# Designing a minibinder against a MarR family regulator

A surface lined with lysine and arginine poses a mixed chemical problem: these side chains end in positive charges, but their long stems offer nonpolar contact. This site combined them with polar and hydrophobic residues spread over helices and strands. The target was a MarR family winged helix-turn-helix transcriptional regulator from Oscillibacter. All structures and binding effects described here were computed, not measured.

Target sequence: MDNYALFQDYLQLDHQIDEFYHTLAQRVGLSDSALWVLWSLMELGEGCTQTDICRQFFLTKQTVHSSVRKLERDGLLALRPREGREVSLSLTGRGRELVRRSVLPVMEAERTAARGLTEEEWRTIIGLSRKWLSLFREAAASIPRSPKG

Starting binder, 75 residues: MKTFEEVVSEVRERFRDIKVRPGASLELFESSDGALYFEYNGEAHLLFSDDDDFDDYNPESVIKYIKEVIEELER

The two are predicted to dock like this:
């Protein structure tokens, strides 16, 4: 098997992992974006801003705003104005109950799975992933920037 | 095609005519991250972002939505 075929196997695995998170979101009754917005909120803490969530998970502003709007309309989030024309997010009572039954179990399942690998296995995964990203960035360095940007 | 600033201006013009019960607060504001909200009695409600598609934008629909949210909150 040549190295490109091995790379394609790696990509297929990556897609399978994404699909599994999607399956978990569906299992607990959430869209993918709602799962990640609520997950970010749990990690950052209530009172954080939508800008904080975008930065945490590299979610686009459009995705976060759309999901927050829907969650607010569904009675799961409350939004409060803050100084500097910022808006903070918190869970409503209904939102806390939803997170307890949905997001927290998924987060705990991920943490449990992560504990199944050794420190050395994690260091290997991280090291190889960083090397791949560095090589890709170097190979892509000559791609011209789009005029729109 | 309308810009975010043009859309905000059209909503603001019509927003002034929205009536609320005595003692309620109602405000329209733009957030630092580029979205338009209305505030009703201390809670913010997101209307749209500056990167949304305004091809099907209708200011009367936005005002109708604001009124529906306020009515729901008063139930």
């Amino acid at each position: 098997m040549d190295n490109y075929a091995l790379f394609q196997d790696y990509l297929q695995l990556d897609h399978q992992i994404d699909e599994f998170y999607h399956t978990l979101a569906q299992r607990v009754g959430l869209s993918d974006s709602a799962l990640w917005v609520l997950w970010s909120l749990m990690e950052l803490g209530e009172g954080c801003t939508q800008t904080d969530i975008c930065r945490q998970f590299f979610l686009t502003k459009q995705t976060v705003h759309s999901s927050v709007r829907k969650l607010e309309r569904d009675g799961l989030l409350a939004l409060r104005p803050r100084e500097g024309r910022e808006v903070s997010l918190s869970l409503t009572g209904r939102g806390r109950e939803l997170v307890r039954r949905s997001v927290l179990p998924v987060m705990e399942a991920e943490r449990t799975a992560a504990r199944g690998l050794t420190e050395e296995e994690w260091r290997t995964i991280i090291g190889l992933s960083r090397k791949w990203l560095s090589l890709f960035r170097e190979a892509a360095a000559s791609i011209p920037r789009s005029p729109k940007g | 095609m309308k810009t975010f600033e043009e859309v905000v201006s059209e909503v603001r013009e019509r927003f002034r005519d929205i009536k609320v019960r005595p003692g309620a607060s109602l405000e329209l504001f733009e957030s630092s991250d580029g979205a338009l909200y209305f505030e009703y009695n201390g809670e913010a409600h997101l209307l749209f972002s500056d990167d949304d598609d305004f091809d099907d934008y209708n200011p009367e629909s936005v005002i109708k939505y604001i009124k529906e949210v306020i009515e729901e909150l008063e139930r």

Each round altered the template, meaning the best design up to that point.

## Round 1: Glu43Ile/His45Tyr

In the binder's third strand, Glu43 formed a salt bridge with target Arg80, and His45 hydrogen-bonded to target Glu72. With both substitutions, the modelled interaction got stronger, and this design became the template. Both polar links disappeared, but Ile43 and Tyr45 rested against the same partners, and the backbone of binder Leu46 gained a hydrogen bond to target Glu72. Packing may have mattered more than charge pairing here, though neither substitution was tested alone.

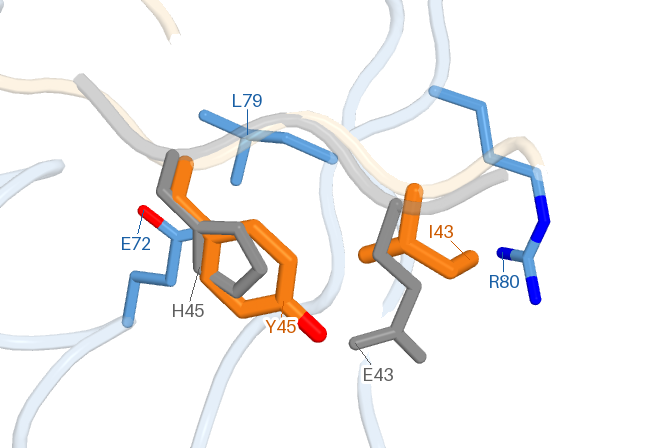
Glu43Ile/His45Tyr, with old side chains gray, new ones orange, and target Glu72, Leu79 and Arg80 blue. Only one of the repeated predictions is pictured each time, with dashes for its possible hydrogen bonds; the discussion ignores those that don't recur across predictions.

## Round 2: Ser32Asn

Binder Ser32, in a loop, lay against target Arg85 and hydrogen-bonded to its backbone. Asparagine was expected to reduce affinity. It kept the backbone pairing with Arg85, but its side chain bonded to target Gly84 instead, perhaps a poorer fit for this turn.

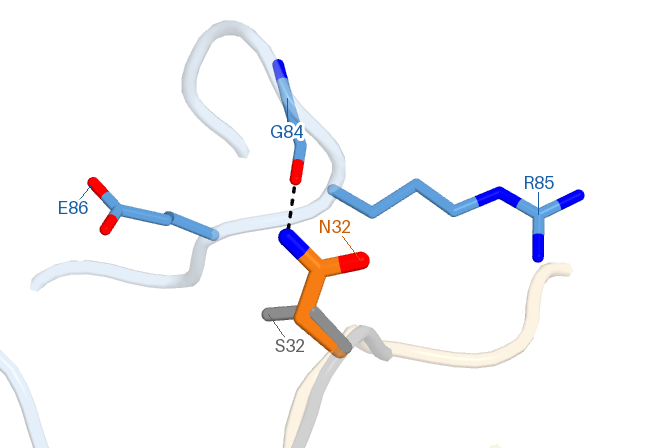
Ser32Asn beside target Gly84, Arg85 and Glu86.

## Round 3: Phe29Ile/Asp33Tyr

Phe29, in the binder's first strand, covered target Pro81 and Val87, while loop residue Asp33 hydrogen-bonded to target Lys61 and His65. The modelled interaction became far weaker. No reliable binding arrangement emerged, so the loss could not be traced to either substitution.

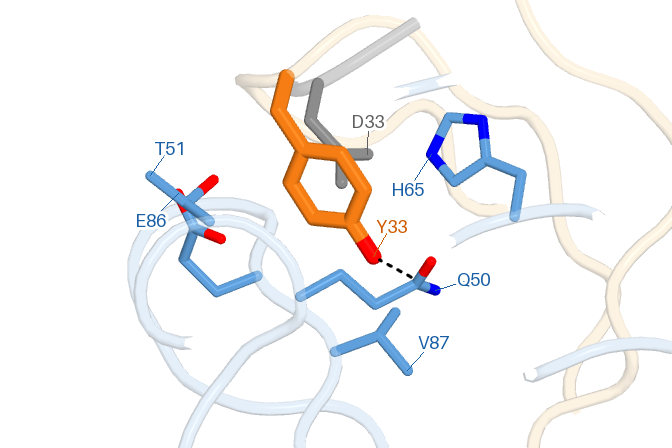
Asp33Tyr among target Gln50, Thr51, His65, Glu86 and Val87.

## Round 4: Ser32Asp

Aspartate replaced binder Ser32, the loop's link to the backbone of target Arg85. Predicted affinity fell sharply, and the binder could not be placed with confidence. Repulsion from nearby target Glu86 was one possible cause.

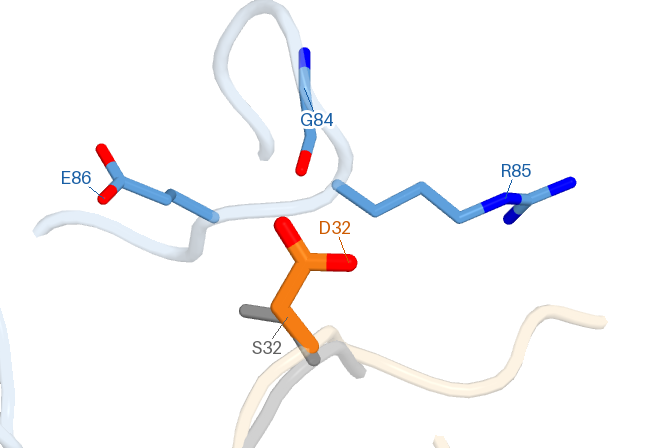
Ser32Asp near target Gly84, Arg85 and Glu86.

## Round 5: Tyr45His/Leu46Phe

On the binder's third strand, Tyr45 touched target Glu72, and Leu46 lay against target His65 and Arg69. The pair left the modelled interaction essentially unchanged, and the template stayed. His45 regained its hydrogen bond to target Glu72, while Phe46 kept leucine's packing partners but lost the backbone bond to that glutamate. Gains and losses may have cancelled.

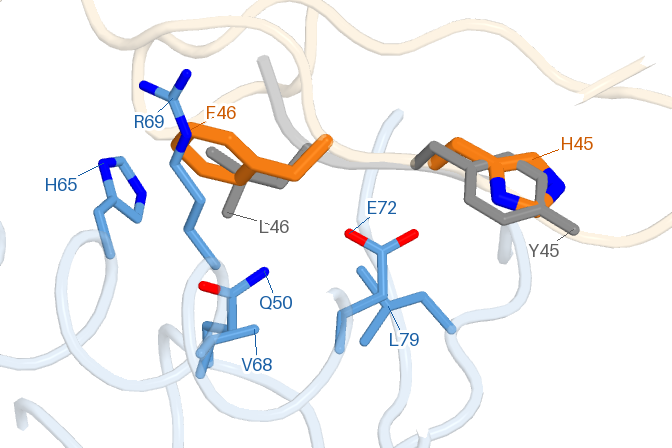
Tyr45His/Leu46Phe with target His65, Val68, Arg69 and Glu72.

## Round 6: Ser49Arg

Binder Ser49, farther along that strand, touched and hydrogen-bonded to target His65. Arginine was expected to reduce affinity greatly. No dependable pose was available to show why, but a long cation probably suited neither the space beside His65 nor the charge of target Lys61.

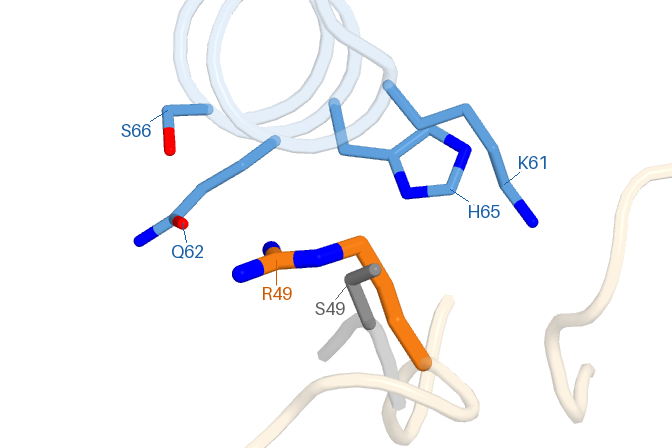
Ser49Arg near target Lys61, Gln62, His65 and Ser66.

## Round 7: Ala35Trp

Ala35, on the binder's second strand, only grazed target His65. Tryptophan made the modelled interaction much weaker. It reached target Gln50, Lys61 and His65 and hydrogen-bonded to Thr51, but binder Asp33 and Ser49 both lost their hydrogen bonds to that histidine. The bulky ring apparently gained its contacts by disrupting a more useful polar network.

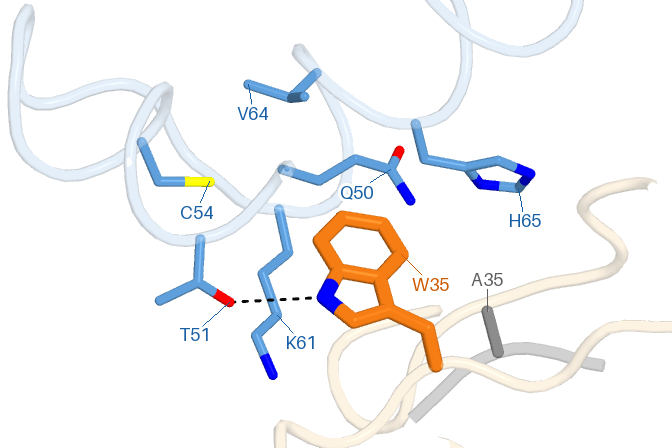
Ala35Trp among target Gln50, Thr51, Lys61 and His65.

## Round 8: Glu39Phe

Glu39, also on the binder's second strand, leaned on target Pro81. With phenylalanine, predicted affinity dropped steeply and the binder's placement became uncertain. Aromatic rings often stack well on proline, so the known contacts did not explain this result.

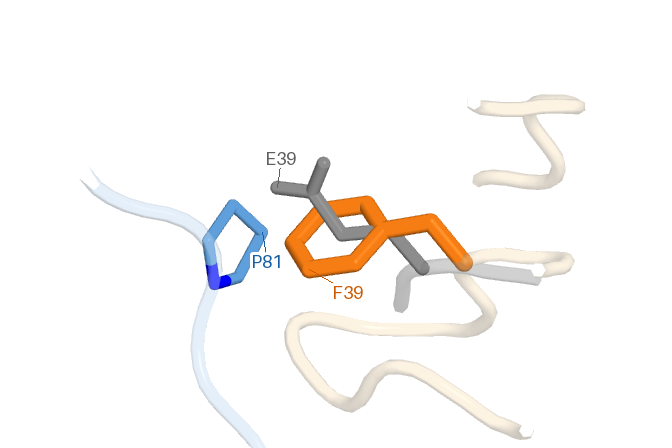
Glu39Phe beside target Pro81.

## Round 9: Asp51Pro

Binder Asp51 touched target Gln62 from the loop after the third strand. The modelled interaction was far weaker with proline. The new residue made no lasting target contact, and binder Asp33 and Ser49 lost their hydrogen bonds to target His65. Proline's constrained backbone may have reshaped the loop and shifted the binder.

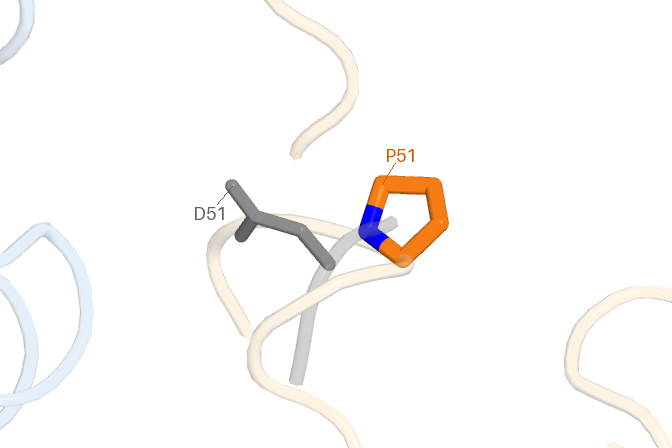
Asp51Pro, with the old binder overlaid on the new pose and no target residue close enough to draw.

## Round 10: Ser32Tyr/Tyr65Gly

Binder Ser32 held target Arg85, and Tyr65, in the binder's second helix, rested on target Arg73. Together the substitutions were expected to reduce affinity severely. Tyr32 kept the backbone pairing but lost serine's side-chain hydrogen bond, and Gly65 had no stable contact with the target. Glycine may also have loosened the helix, but the two effects could not be separated.

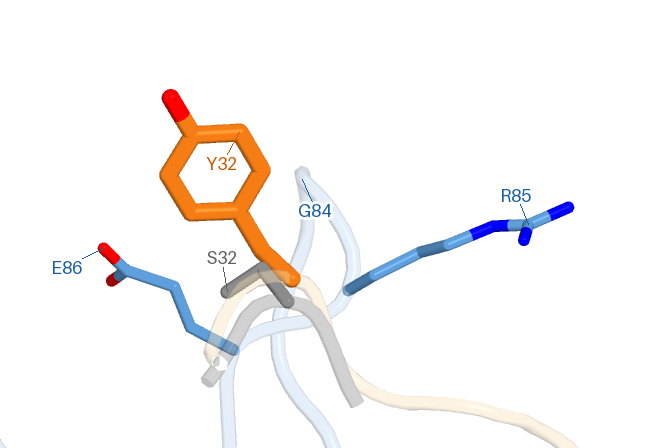
Ser32Tyr alongside target Gly84, Arg85 and Glu86.

## Round 11: Leu46Met

Binder Leu46 sat against target His65 and Arg69, with its backbone bonded to target Glu72. Methionine was expected to enhance affinity and entered the template. It kept both packing partners while its backbone bond moved to target Arg73. Binder Ser32 also gained a hydrogen bond to target Glu86, and binder Asp33 settled against target His65. A flexible, unbranched chain probably fitted this helical surface more easily.

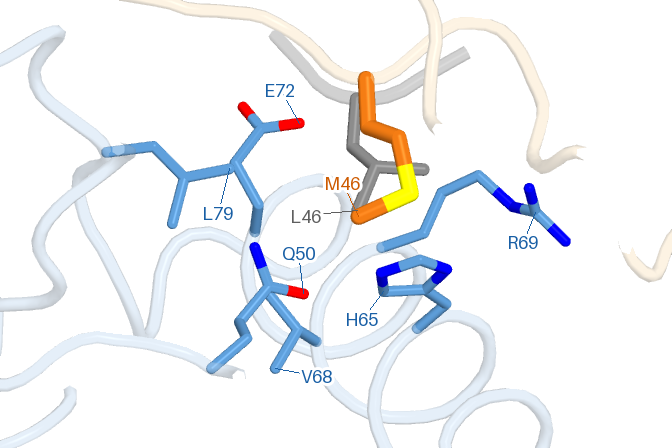
Leu46Met with target His65, Val68, Arg69 and Glu72.

## Round 12: Ser32Pro

Binder Ser32 now hydrogen-bonded to both Arg85 and Glu86 of the target. Predicted affinity held about level with proline, which was not adopted. Pro32 touched both residues without those bonds, while binder Glu27 gained a salt bridge to target Arg85 and binder Phe29 packed against it. These contacts may have compensated, suggesting that serine's hydrogen bonds were replaceable.

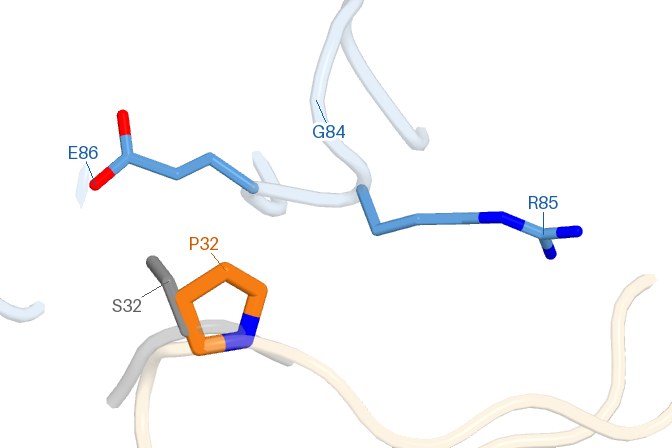
Ser32Pro next to target Gly84, Arg85 and Glu86.

## Round 13: Asp51Ser

In the current template, Asp51 touched target Gln62 and also formed a salt bridge with target Lys61. The modelled interaction got stronger with serine, which was carried forward. Ser51 retained only the Gln62 contact, so no new contact explained the gain. Since binder Asp50 already paired with target Lys61, a small neutral residue may have eased charge crowding in this acidic loop without stiffening it.

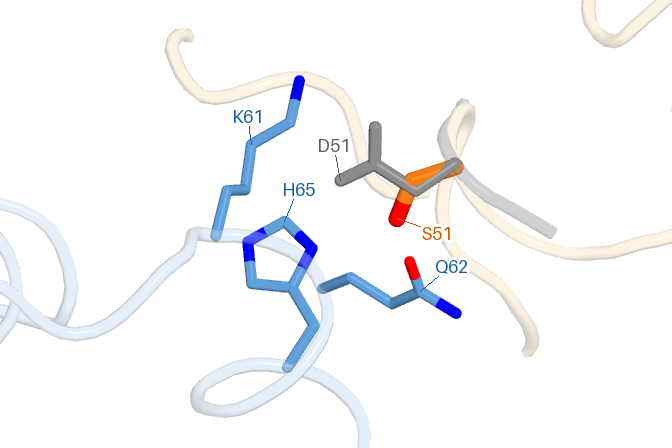
Asp51Ser near target Lys61, Gln62 and His65.

## Round 14: Asp50Leu

Leucine, similar in size but nonpolar, replaced binder Asp50, the loop's salt-bridge partner for target Lys61. The modelled interaction weakened. Leu50 found no steady partner, and hydrogen bonds from binder Asp33 to target Lys61 and from binder Ser49 to target His65 disappeared. The charge pair probably helped position its neighbours.

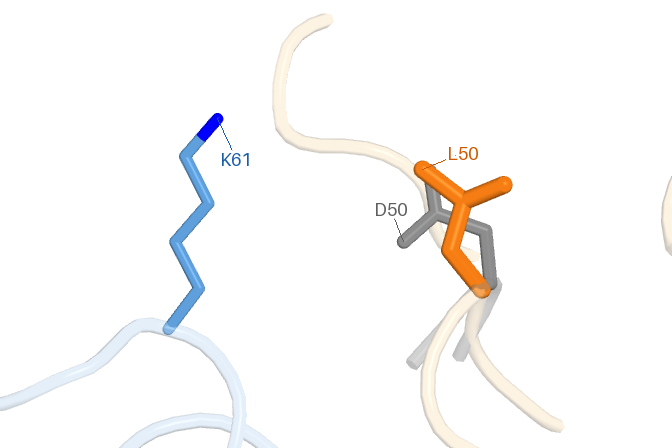
Asp50Leu beside target Lys61.

## Round 15: Tyr37Ile/Tyr65His

Tyr37, on the binder's second strand, hydrogen-bonded to target Gln50 and touched target Val87, while binder Tyr65 packed against and hydrogen-bonded to target Arg73. A large reduction in affinity was predicted. Ile37 kept the Val87 contact but lost the Gln50 bond, and the binder's new histidine hardly reached Arg73. Tyrosine's length and hydroxyl likely mattered at one or both positions.

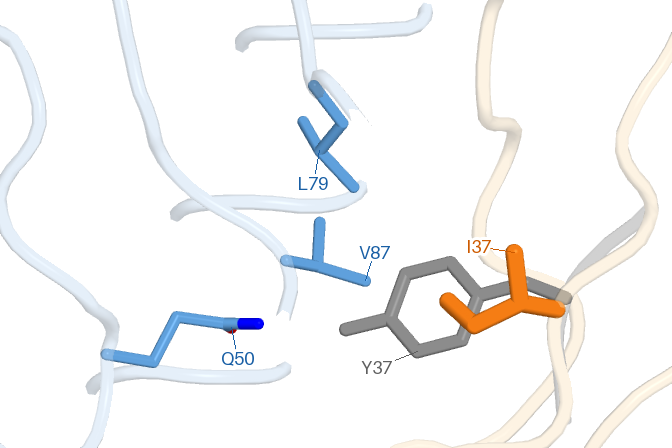
Tyr37Ile with target Gln50, Leu79 and Val87.

## Round 16: Phe48Val/Ser51Arg

Phe48, on the binder's third strand, brushed target Arg69, and binder Ser51 touched target Gln62. This pair made the modelled interaction far weaker. Val48 remained marginal to the interface, while Arg51 lay against target Gln62 and Lys61, bringing like charges together. Repulsion was a plausible cause, though valine could also have contributed.

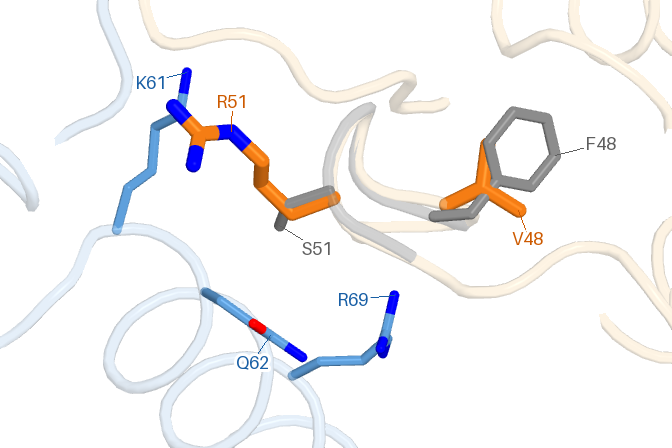
Phe48Val/Ser51Arg near target Lys61, Gln62 and Arg69.

## The final design: Glu43Ile/His45Tyr/Leu46Met/Asp51Ser

The template from round 13 was the best overall. Its interface was confidently predicted, and its modelled interaction was far stronger than that of the starting binder.

Final sequence: MKTFEEVVSEVRERFRDIKVRPGASLELFESSDGALYFEYNGIAYMLFSDSDDFDDYNPESVIKYIKEVIEELER

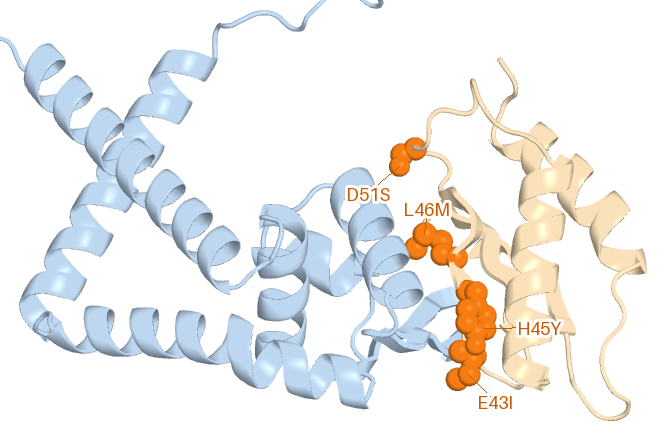
The whole final complex, with the target pale blue, the binder pale orange and side chains that differ from the start as orange spheres.

## What this target wanted from a binder

Along the target's strands, the predictions favored backbone pairing supported by nonpolar packing. Binder Ala44 and Ser32 paired with target Leu79 and Arg85, respectively. Binder Phe29 covered target Pro81 and Val87, and binder Tyr37 spanned target Val87 and Gln50. Isoleucine at binder position 43 and tyrosine at 45 were favored as a pair.

Along the target's helices, the preferred binder had flexible Met46 against target His65 and Arg69, with small polar Asp33 and Ser49 hydrogen-bonding to that histidine. It also kept acidic Asp50 for target Lys61, small neutral Ser51 beside target Gln62, and Tyr65 reaching target Arg73.

The predictions disfavored bulky aromatics at binder positions 35 and 39, leucine at 50, proline at 51, and designs placing arginine near target Lys61. Binder position 32 tolerated proline but not asparagine or aspartate. Neither an extra salt bridge nor a larger contact surface guaranteed better predicted affinity, and designs that lost hydrogen bonds to target His65 consistently fared worse.